Redesigning a minibinder for orotidine 5'-phosphate decarboxylase

The target is an orotidine 5'-phosphate decarboxylase / HUMPS family protein from Shinella.

Target sequence: MLLQVALDKPEHLAILPALTGLADIIEVGTPLLKRFGVAAITTVREICPDVPVLADTKTVDGGALEANMVFGAGASFMTVLSCASRATHETVGKCAVAFGASVIVDTITESGKPILLPQDFTLPEGFAYVAVHSPTDARLAGDNSTGHIDAVAAMHARGFRVSLAGGIGPATLDSVIAVKPEILVVGSAITESETPGKVASWIKERLPEQGLGWPWDKK

Starting binder sequence: MKYYEKLPEIYDKFRNGGDYTRDDVLAALLAVLTIVNKEMPDSPNFPEFFKLLKELFKFVEDNDDIKEVQEVFLAFLLKLFEDYREENQ

Here is the predicted structure of the unmutated complex.
């Protein structure tokens, strides 16, 4: 099980040294990409050269242009919304293959609703994961829905590898580990901690051993 | 080229005036973050610099007074340069 640490605010970049040897993936969150563009990707790459970077673009259209920007800057992953067209998915996947990178399908939707992934959906070439998560704004508004946790089993039953995000921290860790996502995404529980390295280390030590080798080992 | 050789250039750019935005200061802070990480990892002040950088990023985001933002940023650059010089004497 891999630990992905999500950075959303400029000040979160200052925690990068504390994540050395702990984060398996560093995410440049959508707000951080909007603030700095691809400079956020290159900054993480310069500080943590041995850690794959995920660009959380939430791409819905213009896939070739966005993929060339973020993969060209050295991202190993980007996200594409499940609601994007099949043509967008296939275009981003072809770009990912060309760069030796990969794509995650982001199934973000209204909290408490079923994820929108058609029953006949198949991963295009260059895609590796389906992401399920609890939306940030819904959680901040007091929505404690756990339907995204149950969705992990449903995505596994369809043959997908799963990235799980939303409200993950020390208090919820045991329940999210129990559903065995391939990637566990942690944001504010680490990035807003007074001791982010200590929290990251505590979580990492409790994750099940990583499976067979990743295609990113070669970077 | 050493990253620390960029500190005087960054300082001179902001000190010599012009209409700098919050985004210009934030972009310069990305460069400083990289410099501190690459050139000063063994400094006894390394944990303090990252704590100050975290606070400075927040201050720049939250402060509407761009003149004060620039003054605080320049003061931080001077401190960082002086501490780097003392550690390498």
């Amino acid at each position: 099980m891999l630990l992905q640490v999500a950075l959303d605010k400029p000040e979160h970049l200052a925690i990068l040294p504390a994540l050395t040897g702990l984060a398996d993936i560093i995410e440049v969150g959508t707000p951080l990409l909007k603030r700095f563009g691809v400079a956020a990707i290159t900054t993480v790459r310069e500080i943590c050269p041995d850690v794959p970077v995920l660009a959380d673009t939430k791409t819905v259209d213009g896939g070739a242009l966005e993929a060339n920007m973020v993969f060209g800057a050295g991202a190993s992953f980007m996200t594409v919304l499940s609601c994007a067209s099949r043509a967008t998915h296939e275009t981003v996947g072809k770009c990912a293959v060309a760069f030796g990178a990969s794509v995650i399908v982001d199934t973000i939707t209204e909290s408490g609703k079923p994820i929108l992934l058609p029953q006949d959906f198949t991963l295009p070439e260059g895609f590796a994961y389906v992401a399920v998560h609890s939306p940030t704004d819904a959680r901040l508004a007091g929505d404690n829905s756990t339907g995204h946790i149950d969705a992990v089993a449903a995505m596994h039953a369809r043959g997908f590898r799963v990235s799980l995000a939303g409200g993950i921290g020390p208090a919820t860790l045991d329940s999210v580990i129990a559903v065995k996502p391939e990637i566990l995404v942690v944001g504010s529980a680490i990035t807003e901690s007074e001791t982010p390295g200590k929290v990251a280390s505590w979580i990492k030590e409790r994750l099940p051993e990583q499976g067979l080798g990743w295609p990113w080992d070669k970077k | 080229m050493k990253y620390y050789e960029k500190l005087p250039e960054i300082y001179d750019k902001f000190r010599n005036g012009g209409d700098y935005t919050r985004d210009d200061v934030l972009a310069a802070l990305l460069a400083v973050l990289t410099i501190v990480n690459k050139e000063m990892p063994d400094s006894p002040n390394f944990p303090e610099f990252f704590k100050l950088l975290k606070e400075l990023f927040k201050f720049v985001e939250d402060n509407d007074d761009i003149k004060e933002v620039q003054e605080v940023f320049l003061a931080f650059l001077l401190k960082l340069f002086e501490d780097y010089r003392e550690e390498n004497q």

All structures and binding effects here come from computation, with nothing measured in a lab.

1. Would I regret ordering K to H at position 54 together with E to D at position 61? In helix 3 of the starting binder, K54 rests against target A14 and E61 forms a salt bridge with target R35. No, predicted binding improves greatly, and this design becomes the template, the best so far and the base for the next round. H54 touches target E11 as well as A14. D61 keeps the bridge and meets target P10, although it sits near the like charge of E11. Binder L33 also gains contact with A14, and binder K58 forms a salt bridge with E11. The shorter side chains may allow a closer fit, but neither replacement can be credited alone.

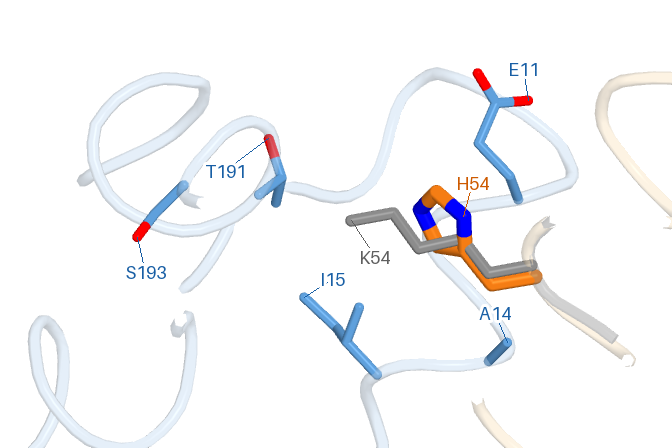
K to H at position 54, with the old side chain in gray, the new one in orange, and target residues including E11, A14 and I15 in blue. Only one of the repeated predictions is pictured each time, with dashes for its possible hydrogen bonds; the text follows the consensus of the predictions, so the two can differ.

2. Could I to L at position 35 boost affinity? Binder I35 lies in helix 2 and has no lasting contact with the target. No, binding is predicted to stay about level, and the template keeps I35. Leucine does not engage the target either, which probably explains why the swap matters so little.

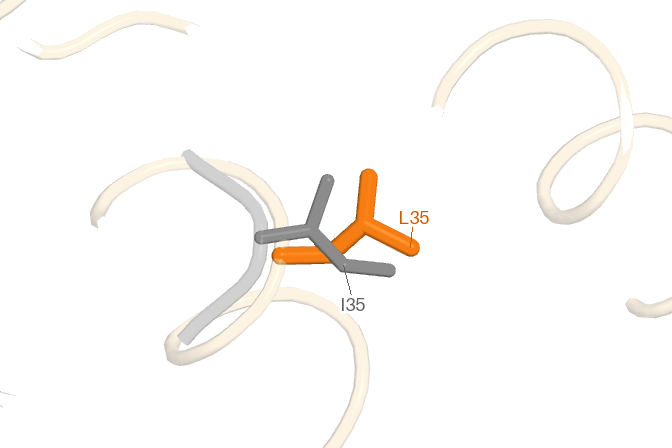
I to L at position 35, with no target residue near enough to show.

3. In short, what is the expected effect of L to I at position 26? In helix 2, binder L26 lies against target R35 and F36. The replacement is expected to diminish binding sharply, so L26 stays. The variant has no reliable placement on the target, leaving no new contacts to read. Isoleucine is as large and as hydrophobic as leucine but branches closer to the backbone, so shape is the likely problem.

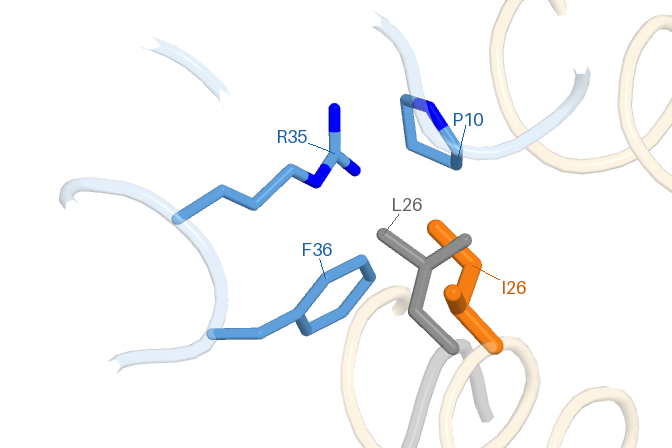
L to I at position 26, beside target P10, R35 and F36.

4. Does L to M at position 30 enhance binding? Binder L30, in helix 2, touches target F36 and A39. No, predicted binding is essentially unaltered, and the template stands. M30 keeps F36 and trades A39 for target L13. Elsewhere, binder L26 loses target R35, binder H54 loses target A14, and binder K58 loses its bridge to E11. Flexible methionine seems to suit this hydrophobic patch without bringing a net gain.

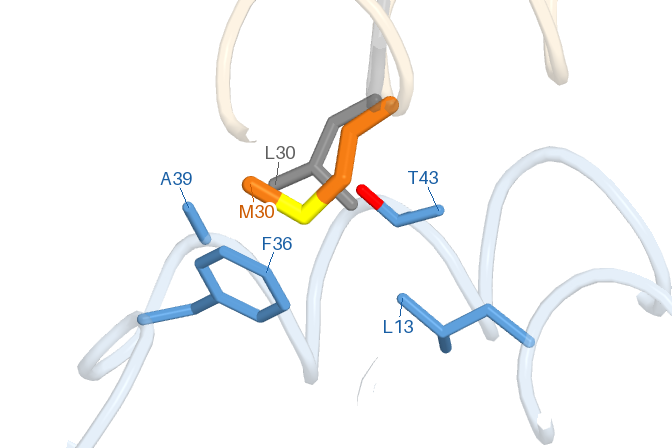
L to M at position 30, among target L13, F36, A39 and T43.

5. How is binding affected by F to L at position 46 plus D to E at position 61? Both sit in helix 3, where F46 leans on target P17, and D61 touches target P10 and pairs with R35. Negatively, the prediction says, and neither is kept. L46 makes no stable contact with the target. E61 retains P10 and R35 and is no longer close to target E11, while binder K58 loses its bridge to E11. Removing an aromatic ring from the proline is a plausible cost, though this round cannot separate the replacements.

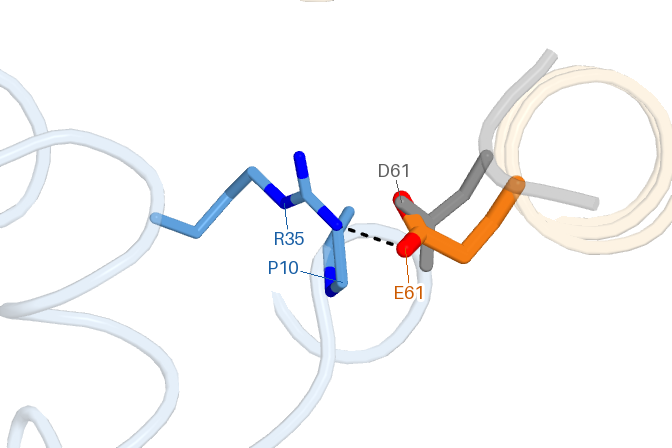
D to E at position 61, with target P10 and R35.

6. Hypothetically, would L to M at position 30 with H to M at position 54 leave this binder worse at holding the target, or better? Binder L30 contacts target F36 and A39, and binder H54 contacts target E11 and A14. Much worse, as computed, so the template is unchanged. M30 reaches target L13, F36 and T43, but M54 only grazes E11, A14 and I15. Binder L26 loses R35, binder F50 loses A14, and the bridge from binder K58 to E11 disappears. Since M30 alone is about neutral in round 4, the loss probably comes from replacing the polar histidine ring, either in itself or in combination with M30.

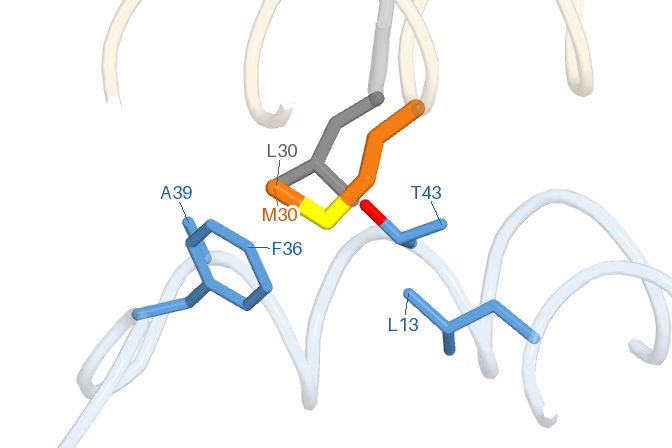
L to M at position 30, shown with target L13, F36, A39 and T43.

7. Is L to I at position 33 something I'd regret ordering? In helix 2, binder L33 nestles against target L13, A14 and I47. No, it improves predicted binding, and I33 enters the template. It touches the same residues, so the contacts alone do not explain the gain. Its branching may simply fit this nonpolar surface better.

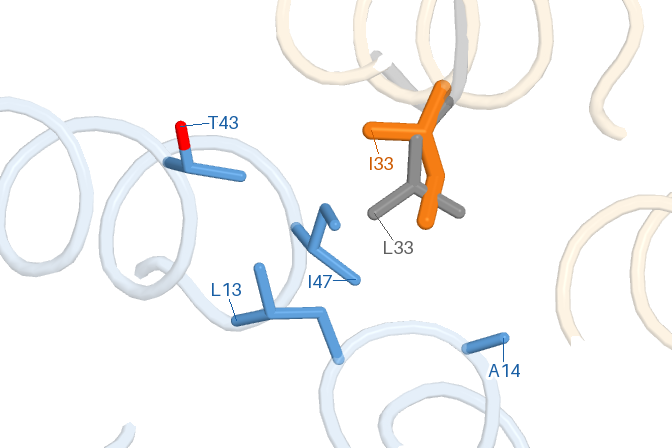
L to I at position 33, near target L13, A14, T43 and I47.

8. Could F to Y at position 57 boost affinity? Binder F57, in helix 3, lies across target P10 and E11. No, it is predicted to reduce binding severely, and F57 stays. The variant yields no trustworthy bound arrangement. Tyrosine adds only a hydroxyl, which suggests that the site lacks either room or a hydrogen-bond partner for it.

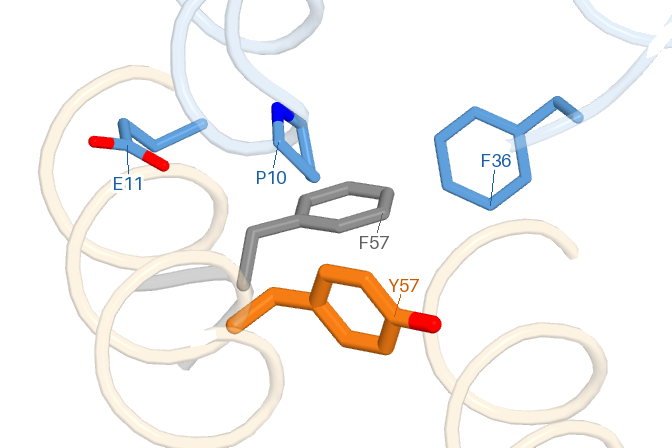
F to Y at position 57, overlaid on the earlier design's pose, with target P10, E11 and F36.

9. Briefly, what is the expected effect of F to L at both positions 49 and 81? Neither binder F49, in helix 3, nor F81, in helix 4, touches the target consistently. The pair is expected to enhance binding, and both replacements join the template. The leucines make no steady contact either, so the interface offers no explanation. One or both might help the binder's helices settle together.

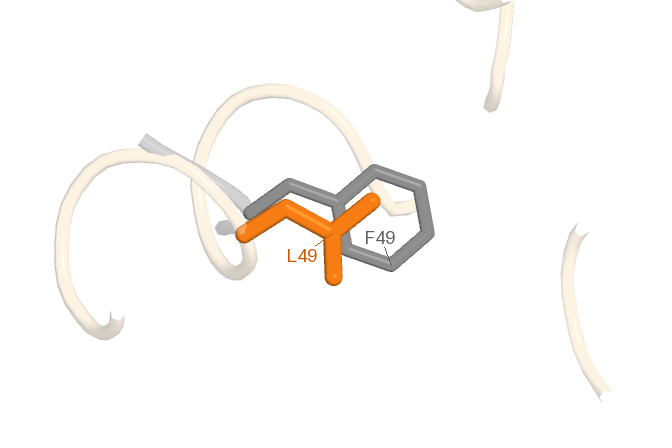
F to L at position 49, where the target is too distant to be drawn.

10. Does the variant with T to V at position 34 and A to D at position 75 enhance binding? Binder T34, in helix 2, touches target E46, while A75, in helix 4, has no regular target partner. No, modelled binding falls steeply, and both are dropped. V34 keeps E46 and adds target T43, and D75 stays off the interface, so the contacts do not account for the fall. Losing a hydroxyl beside E46 could hurt, as could a new charge that unsettles the binder's fold.

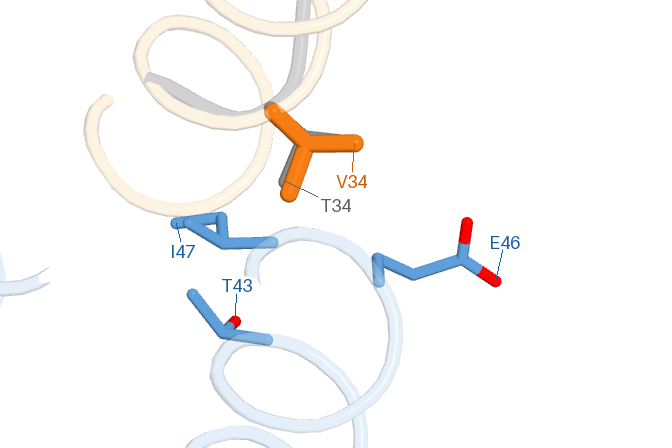
T to V at position 34, alongside target T43, E46 and I47.

11. How is binding affected by L to I at position 26 with F to H at position 46? In the current template, L26 touches target F36 and F46 touches target P17. Very negatively, by prediction, and the template holds. The variant cannot be placed with confidence. I26 is already damaging alone in round 3, so this says little about histidine at position 46.

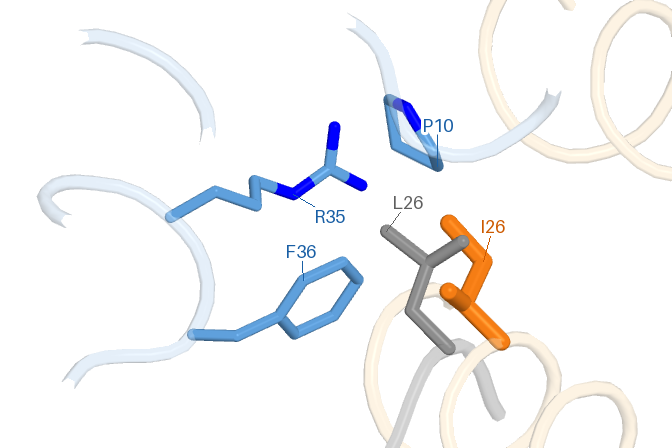
L to I at position 26, with target P10, R35 and F36 nearby.

12. With L to I at position 26 on its own, would the present template be a weaker binder or a stronger one? Binder L26 still rests against target F36. Far weaker in the prediction, so leucine remains. Once more, no dependable complex emerges. The preference for leucine's shape apparently survives the replacements at binder positions 33, 49 and 81.

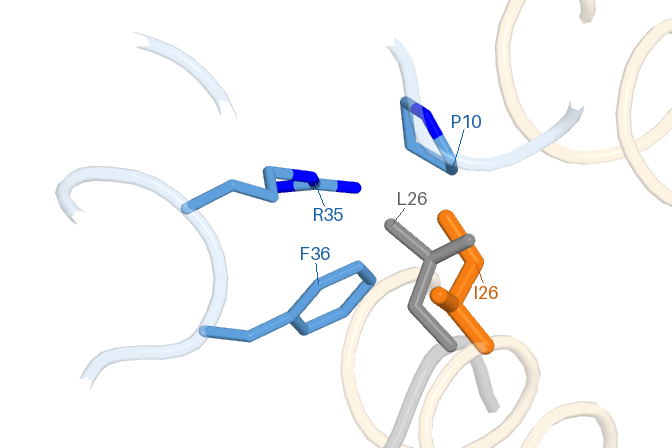
L to I at position 26, next to target P10, R35 and F36.

13. Would I regret ordering N to H at position 37 along with D to K at position 61? Binder N37, in helix 2, touches target I47, and binder D61 sits by target P10 and E11 while bridging to R35. Probably, since predicted binding gets much worse, and neither is adopted. The bound position is too uncertain to show contacts. Lysine would put a positive charge opposite R35, a likely penalty, but H37 may contribute too.

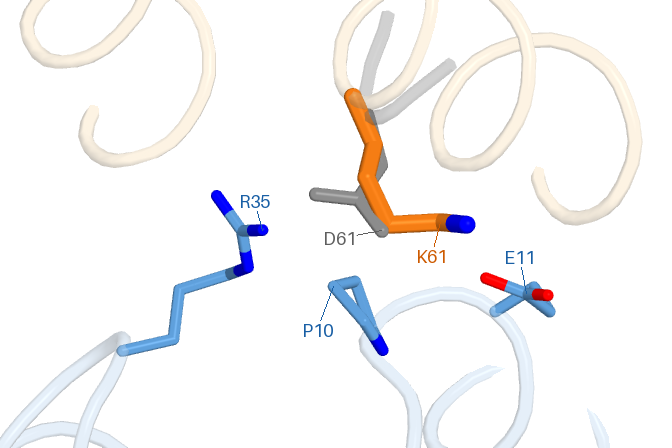
D to K at position 61, with target P10, E11 and R35.

14. Could L to Y at position 26 plus A to E at position 27 strengthen binding? In helix 2, L26 presses against target F36, which A27 only brushes. No, binding is expected to weaken greatly, and the template keeps both residues. No convincing placement is found. A bulky ring and a new charge may be hard to accommodate beside F36, though either could be responsible.

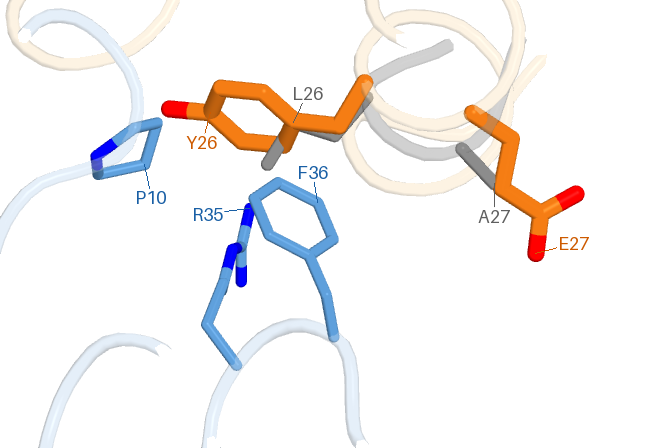
L to Y at position 26 and A to E at position 27, near target P10, R35 and F36.

15. What effect should we expect from N to H at position 37 with L to I at position 77? Binder N37 contacts target I47, while L77, in helix 4, has no persistent target contact. The pair is expected to diminish binding strongly and is not kept. H37 still touches I47 and adds a hydrogen bond to its backbone, and I77 remains off the interface, so the contacts leave the loss unexplained. H37 is a suspect because it also appears in round 13, but it is never tested alone, and I77 could disturb the fold.

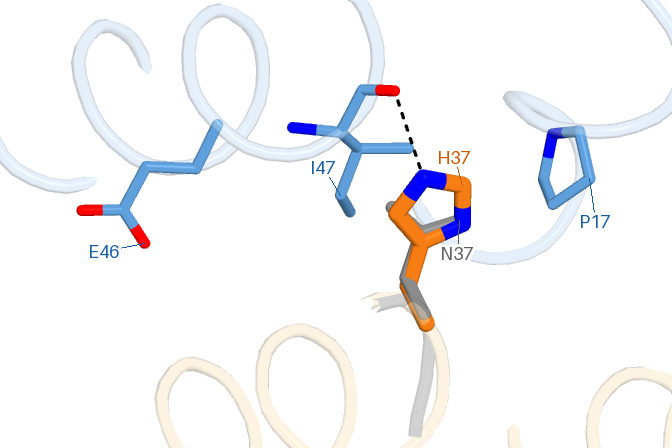
N to H at position 37, beside target P17, E46 and I47.

The best design overall is the template from round 9. It carries L to I at position 33, F to L at positions 49 and 81, K to H at position 54, and E to D at position 61. It is predicted to bind far better than the start, with a confidently modelled interface.

Final binder sequence: MKYYEKLPEIYDKFRNGGDYTRDDVLAALLAVITIVNKEMPDSPNFPELFKLLHELFKFVDDNDDIKEVQEVFLAFLLKLLEDYREENQ

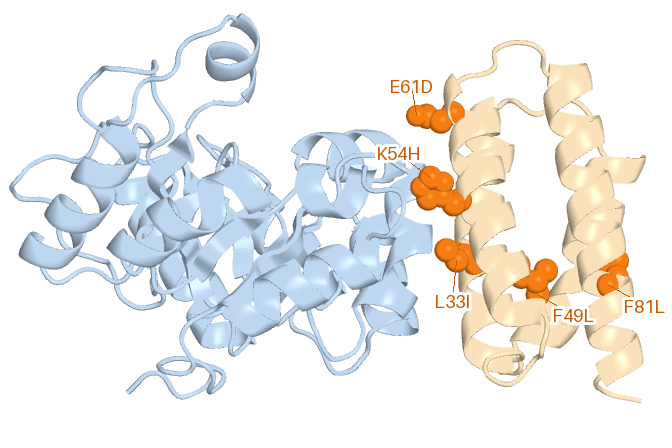
The whole final complex, with the target in pale blue, the binder in pale orange, and side chains that differ from the start as orange spheres.

The predictions favor a binder that lays helices 2 and 3 across the target's helical surface, with closely fitted hydrophobic side chains at the center. On helix 2, that means leucine at position 26 against target F36, leucine or methionine at 30 beside the same ring, and isoleucine at 33 against target L13, A14 and I47. On helix 3, the favored design keeps phenylalanines at 46 and 50 on target P17, and another at 57 on P10 and E11.

Around that center, the predictions favor polar residues. Histidine at 54 and aspartate at 61 are supported as a pair, with binder D23 and D61 both bridging to target R35. Binder T34, N37 and K38 line target E46 and I47. Away from the interface, leucines at 49 and 81 are favored together.

The clearest things to avoid are isoleucine at 26 and tyrosine at 57, conservative as they look. Methionine at 54 is also suspect. The predictions disfavor L46 with E61, V34 with D75, Y26 with E27, and H37 with either K61 or I77, but only as pairs. Extra contacts do not guarantee better predicted binding here, and side-chain shape appears to matter more.